# Side-chain edits in a minibinder against a DUF3108 protein

The target was a DUF3108 domain-containing protein from Armatimonadota, and the binder was a helical minibinder of 84 residues.

Target sequence: MKSIRTALLLSLATSAILATASFQGHTLKFSGKAGDVSTYRLTGEFEAQGMTVGLSALLKSKIVSVDANGDYTVEEEQSSMVITFGGQEMPMPPSPPTRSKMKANGEVISITGDDSGEDSYRAAALTSFYYPSKAINVGDSWTFEGKGDDKLGIKPFTATYKFEAVETVGKYETAKISYTVKETGGSIPATAKGLIWLDTKASEMIKLESAWENFPTPGAPEPITGKIKVEKVD

Starting binder sequence: GPKNAEEAAAIERMRAYLEEFIAANEATIAEKSEALAALQAQEPGQENEEERQEGMRENRILIKIAKLLLHSGEVALRRSLRQR

Co-folded model of the target and the binder:
Amino acid sequence: MKSIRTALLLSLATSAILATASFQGHTLKFSGKAGDVSTYRLTGEFEAQGMTVGLSALLKSKIVSVDANGDYTVEEEQSSMVITFGGQEMPMPPSPPTRSKMKANGEVISITGDDSGEDSYRAAALTSFYYPSKAINVGDSWTFEGKGDDKLGIKPFTATYKFEAVETVGKYETAKISYTVKETGGSIPATAKGLIWLDTKASEMIKLESAWENFPTPGAPEPITGKIKVEKVD
Amino acid sequence: GPKNAEEAAAIERMRAYLEEFIAANEATIAEKSEALAALQAQEPGQENEEERQEGMRENRILIKIAKLLLHSGEVALRRSLRQR
């Protein structure tokens, strides 16, 4: 008497298991390993006096070490940096690499090999990606509250993220994330808003598009406003 | 500091390059500042006022860019000297 009922119950149980698996979230966390290298193409367009100033560069990022507690050291080097204005290209010199020590969640701990002072930490804090503390589904949002640090020149800020969709970019399956970063202190607060595409397997940035307002940039004579795009180079 | 004579020579070549780069941008700042001052001294409201205003904006931008390049060169030079 192993009847049609037994087969039907197994079919229902199988469907319930598959349906449950469909609601598992994505875990986005730093997963770099010592020796990992990524190269990115950076382009930007910034307004000055009602005119457009262009920027392009290559950025090489190398994971130098990962500590047992998940803190990591990354070495960054820009090259081929060119400023464009009025049809002229003005190459910048190659710069020595800098090293940053980071918490696993994206917070900057220290920067070495950089003489730019106060704005280096402020810029790093505003440009870092702050990973969610839990697995997330499409449509979920999370927020990071930056407390600031007067000694380092970091102003308080809020970074807000939303997981918009899973999207293919080149060979990568990515989490498409919309974001806004806004300083909540200071007289002229910096803001950034845009889109980040993270590889769902490695939680590595594949692409970024952002609009900046009043953004601190080390070495610039004044805050900058414009658009920036970053793309991983294979 | 440098680990061997080959690294020391590379640092010295980079230092010399950066010193020339800094000097070239200092010269650009001086040149464009003179051009800007000349445009500012012209009588406003003449037939070519739009060209005058655009020229002033362009020179202001070129001065800002040269100052950024100068600063980047100075930072790179300081870092190069720490490697000596």

The site on the target combined nonpolar strand residues, including Ala48, Met51, Val53, Ile83, Phe85 and Met90, with a proline-rich loop from Met92 to Pro97. Other loops supplied Gln49 and the acidic Asp114 and Glu222. The binder faced this surface mainly with its second helix. All structures and outcomes described here were computed, and none was measured in an experiment.

## Design 1: I65V

With I65V, predicted affinity fell far below that of the starting design, which remained the running best. Binder Ile65 had rested against target Ile83, Phe85 and Met90. The valine variant could not be placed reliably, so its contacts were unknown. Valine is one carbon smaller and may have left this hydrophobic patch underfilled.

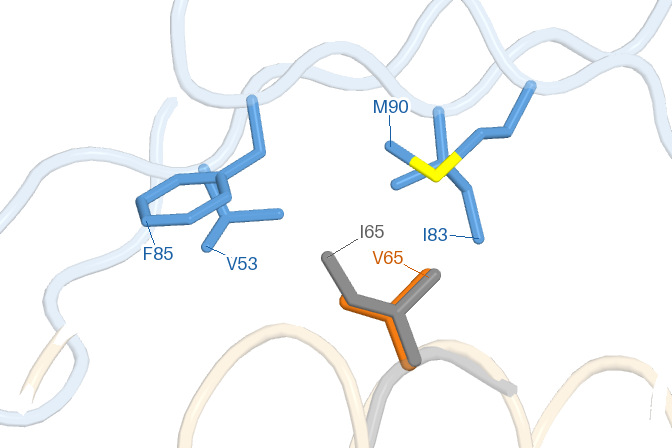
I65V overlaid on the earlier pose, with the old side chain gray, the new one orange, and target Val53, Ile83, Phe85 and Met90 blue. The close-ups each come from a single predicted structure, whose polar contacts are dashed; the discussion ignores those that don't recur across predictions.

## Design 2: R78D

The calculation strongly disfavored R78D relative to the start. Binder Arg78, late in the second helix, had no consistent target partner, and the variant's binding position was uncertain, so contacts did not explain the result. One possibility was repulsion between the new carboxylate and nearby target Asp115.

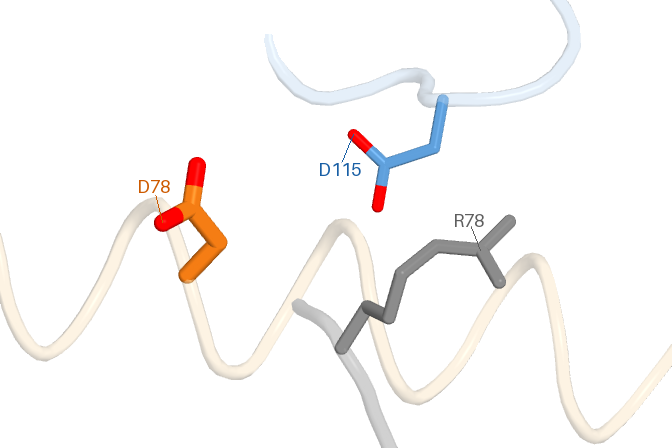
R78D overlaid on the earlier pose, beside target Asp115.

## Design 3: I61V

Predicted affinity rose with I61V, which became the running best. Binder Ile61 had touched target Ala48, Gln49, Met51 and Phe85, and valine kept all but Met51. Binder Arg60 gained contact with target Gln49, while binder Glu58 lost target Phe85. The smaller branched side chain may have let the helix settle more comfortably against the strands.

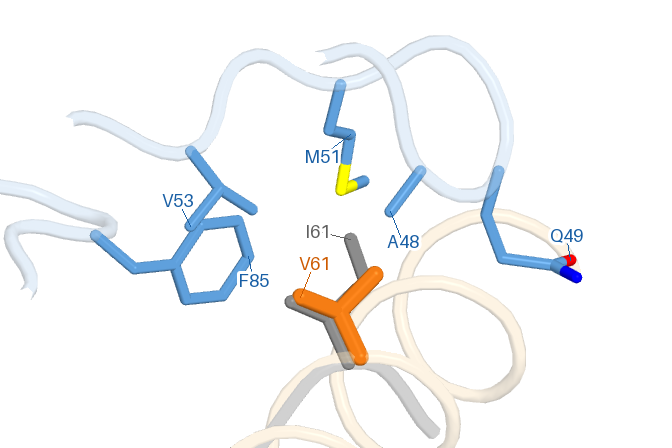
I61V with target Ala48, Gln49, Met51, Val53 and Phe85.

## Design 4: L69A+R82N

Adding L69A+R82N to the I61V design lowered predicted affinity, and the pair was dropped. Like leucine, binder Ala69 reached target Met92, but Asn82 lost the salt bridge that arginine had made with target Asp115. Binder Leu68 also parted from target Ile83. Either reduced nonpolar bulk or the missing charge pair could have been responsible.

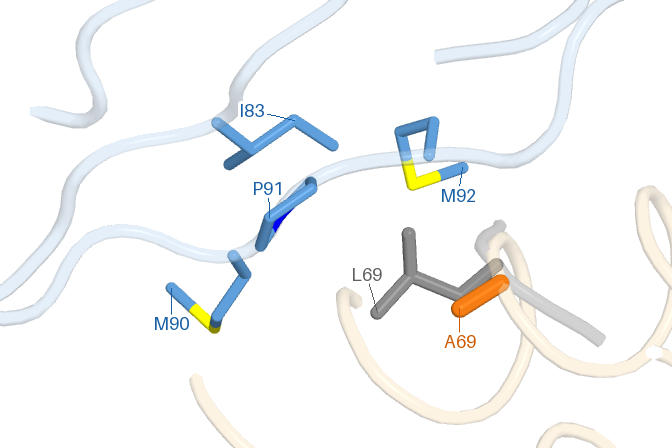
L69A with target Ile83, Met90, Pro91 and Met92.

## Design 5: V61F+I65L

For V61F+I65L, predicted affinity was far lower than for the running best. Binder Val61 had met target Ala48, Gln49 and Phe85, while Ile65, a helical turn away, lay against target Val53, Ile83, Phe85 and Met90. No dependable complex emerged for the variant. The phenyl ring may have crowded the strands, or leucine's different branching may have fitted poorly, but this design could not separate the two.

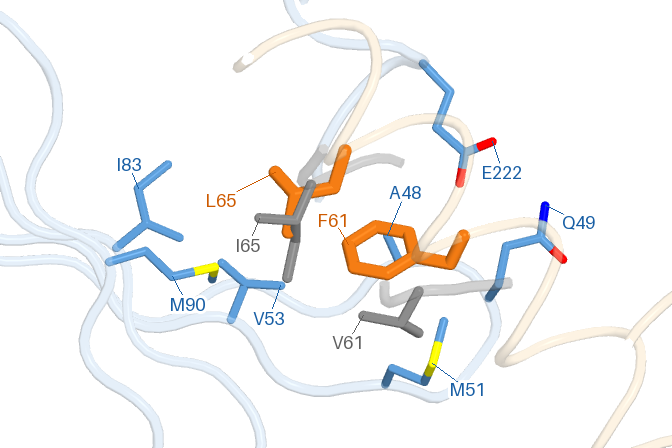
V61F+I65L with target Ala48, Gln49, Met51, Val53, Ile83, Met90 and Glu222.

## Design 6: R57N+R78H

R57N+R78H was heavily disfavored by the calculation. In the running best, binder Arg57 leaned on target Gln49, and binder Arg78 engaged target Asp115 through both a salt bridge and a backbone hydrogen bond. The variant had no trustworthy placement. Both replacements were shorter and largely uncharged, so lost reach or charge was a plausible cause.

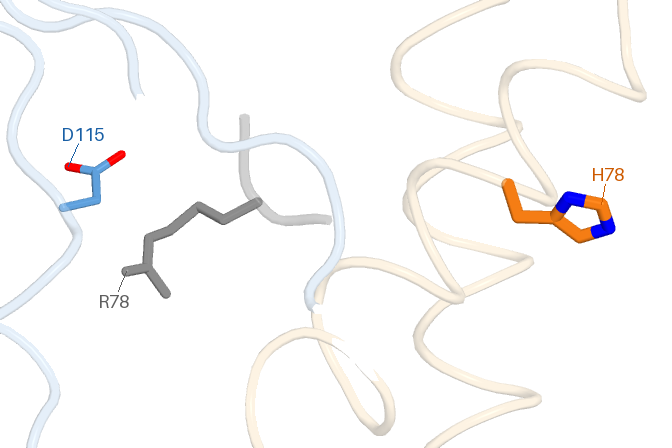
R78H overlaid on the earlier pose, beside target Asp115.

## Design 7: V61M

Predicted affinity fell sharply with V61M, so valine stayed. Binder Met61 retained target Ala48 and Phe85, gave up Gln49 and reached Met51 and Val53. Touching more of the target was therefore no guarantee of a better prediction. Together with valine's advantage over isoleucine, this suggested that the position suited a compact side chain.

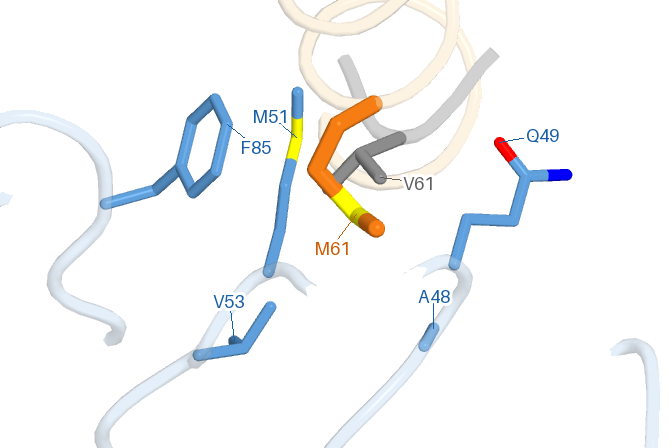
V61M with target Ala48, Gln49, Met51, Val53 and Phe85.

## Design 8: S72Y

S72Y gave much lower predicted affinity than the running best. Binder Ser72 had sat against target Pro93, and the tyrosine variant could not be positioned with confidence. Where a residue as small as serine already meets a rigid proline, there is probably little room for an aromatic ring.

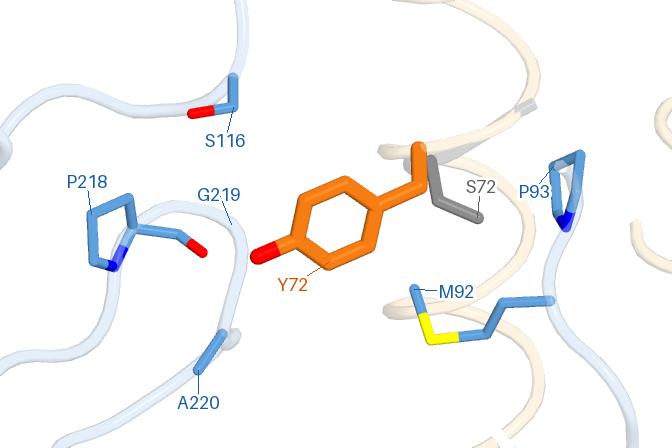
S72Y overlaid on the earlier pose, with target Met92, Pro93, Ser116, Pro218, Gly219 and Ala220.

## Design 9: E54Y

The calculation favored E54Y, which joined I61V in the running best. Binder Glu54 had only grazed target Met51, whereas tyrosine made a steady contact with it. An aromatic face offers methionine's sulfur and methyl group a better partner than a carboxylate does, which may explain the gain. Binder Arg57 also acquired a hydrogen bond to the backbone of target Gln49, and binder Glu58 regained target Phe85.

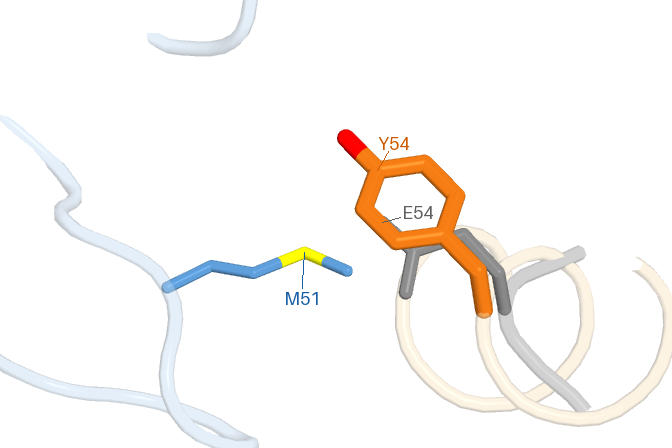
E54Y beside target Met51.

## Design 10: L69R+R79Y

Predicted affinity was higher with L69R+R79Y, and both edits were carried forward alongside E54Y+I61V. Binder Arg69 preserved leucine's contacts with target Met90 and Met92 and added a hydrogen bond to the backbone of Pro91. Arginine can do both because its polar tip sits on a long hydrocarbon stem.

Binder Tyr79 lay against target Pro96 and Pro97, a common pairing of aromatic and proline rings. It gave up arginine's salt bridge with target Asp114 and hydrogen bonds to the backbone of Pro96 and Gly113. Elsewhere, binder Val75 shifted from target Ser116 to Pro96, binder His71 lost its hydrogen bond to the Ser116 backbone, and binder Leu18 left target Pro93. Neither edit could be credited alone.

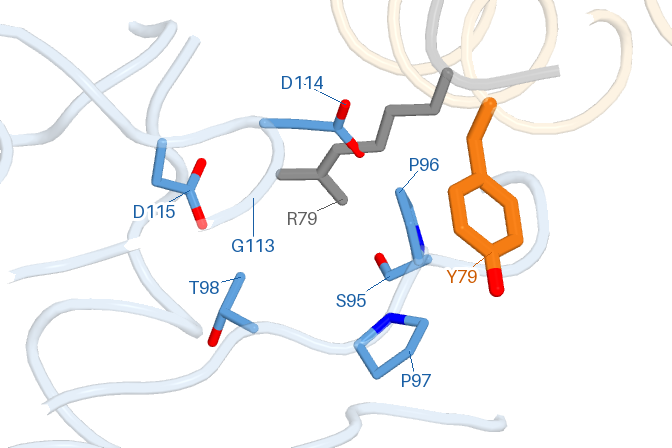
R79Y with target Ser95 to Thr98 and Gly113 to Asp115.

## Design 11: T28V+L68W

T28V+L68W left predicted affinity about level with the running best and was not kept. Binder position 28, in the first helix, had no lasting target contact in either form. Binder Leu68 had touched target Met92 and Gly219, while tryptophan spread across Phe46, Met81, Ile83, Met92, Ala220, Pro221 and Ile224. The contacts did not explain why this broader footprint brought no net benefit.

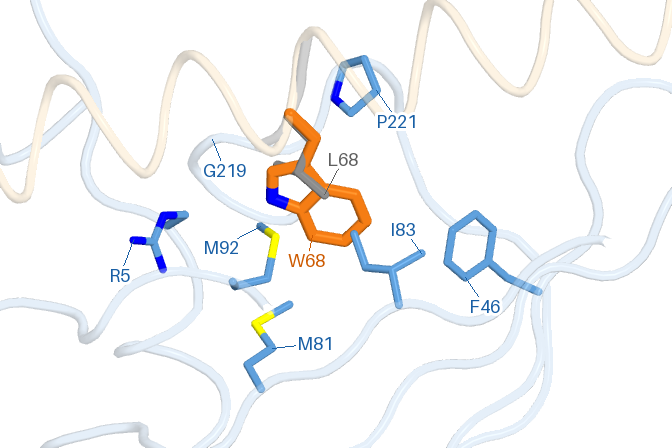
L68W with target Arg5, Phe46, Met81, Ile83, Met92, Gly219 and Pro221.

## Design 12: K64M

Predicted affinity hardly moved with K64M, and the running best stood. Binder Lys64 had formed a salt bridge with target Glu222. Methionine instead met target Ala48 and Pro221, and binder Val61 picked up target Met51. The new nonpolar contacts may have roughly compensated for the lost charge pair.

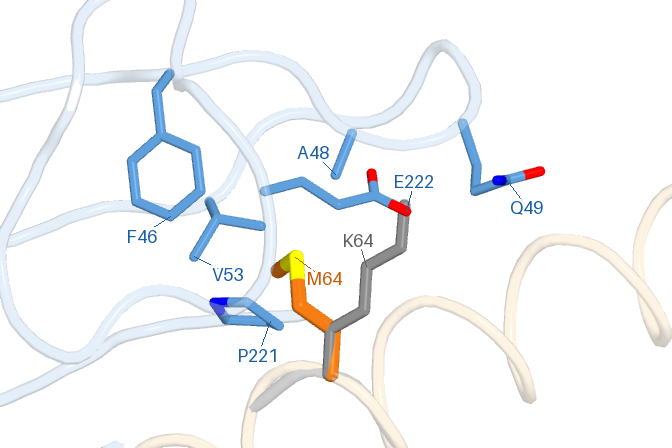
K64M with target Phe46, Ala48, Gln49, Val53, Pro221 and Glu222.

## Design 13: A38E

The calculation neither favored nor disfavored A38E, so alanine remained. Neither side chain at this position in the binder's first helix made steady contact with the target, consistent with the added charge having little effect.

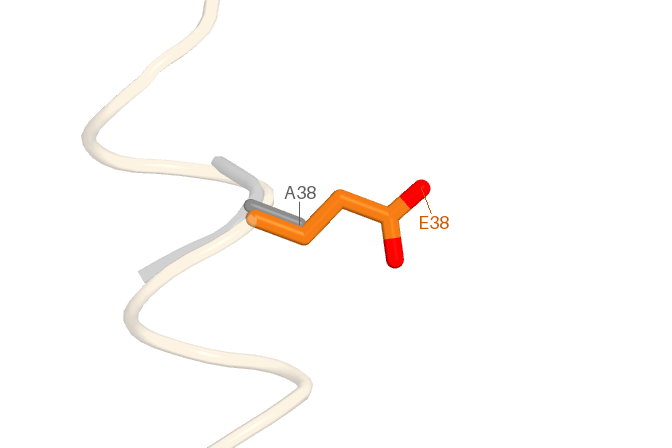
A38E, with no target residue near enough to be drawn.

## Design 14: R57Q+R78Y

With R57Q+R78Y, predicted affinity fell, and both arginines were retained. Binder Arg57 had lain along target Gln49 and Met51 and hydrogen-bonded to the Gln49 backbone, but the shorter glutamine only brushed these residues. Binder Arg78 had marginal contact with target Met1 and Asp114, and tyrosine found no stable partner. Binder Val75 and Tyr79 also lost target Pro96 and Pro97, respectively, so the cost could have arisen at either end of the interface.

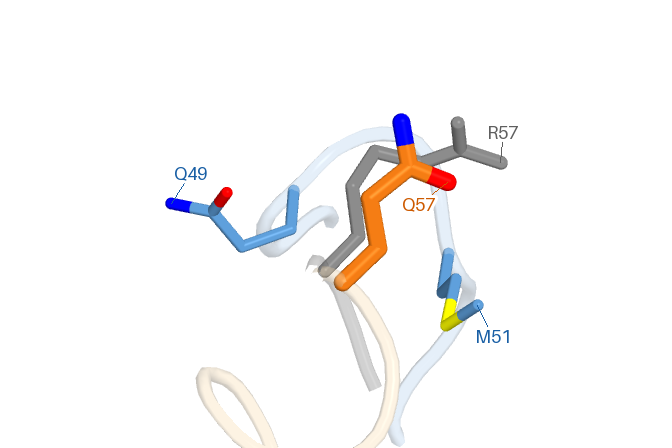
R57Q with target Gln49 and Met51.

## Design 15: K64L

K64L produced essentially unchanged predicted affinity and was not carried forward. Binder Leu64 exchanged lysine's salt bridge with target Glu222 for contact with Pro221, while binder Val61 gained target Met51. As with methionine, nonpolar contact appeared able to stand in for the charge pair.

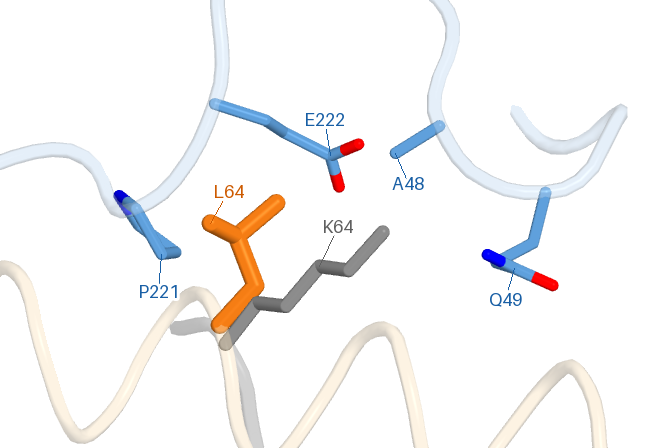
K64L with target Ala48, Gln49, Pro221 and Glu222.

## The final design: E54Y+I61V+L69R+R79Y

Design 10 was the best overall, with far higher predicted affinity than the start and a confidently modelled interface.

Final binder sequence: GPKNAEEAAAIERMRAYLEEFIAANEATIAEKSEALAALQAQEPGQENEEERQYGMRENRVLIKIAKLRLHSGEVALRYSLRQR

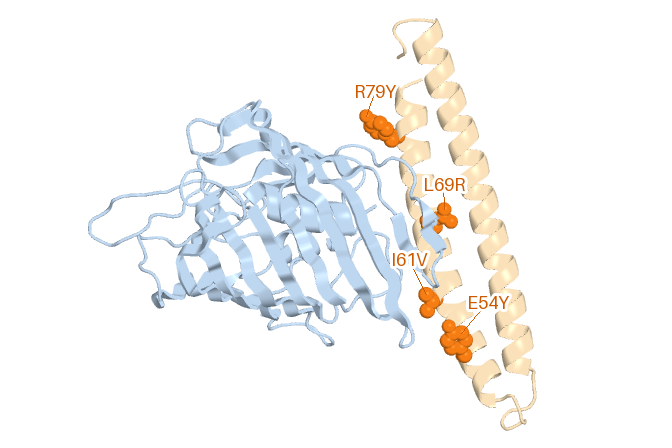
The final complex, with the target pale blue, the binder pale orange and the side chains that differ from the start as orange spheres.

## What this target wants from a binder

The predictions favored a helix fitted closely to the target's hydrophobic strands, with compact valine at binder position 61 and isoleucine at 65. At one end, they favored aromatic Tyr54 against target Met51, with the long Arg57 reaching the target backbone at Gln49. Along the target's proline-rich loop, the best design combined binder Phe21, a small Ser72, and the jointly introduced Arg69 and Tyr79. Binder position 64 was permissive, accepting lysine, methionine or leucine about equally.

The predictions argued against lengthening binder residue 61, trimming 65 to valine, placing a bulky ring at 72 or putting an acid at 78. Every design that replaced Arg78 or Arg82, near target Asp114 and Asp115, was disfavored, although only R78D isolated such a change. Overall, the calculation appeared to favor side chains matched to the local shape and chemistry over those that simply touched more of the target.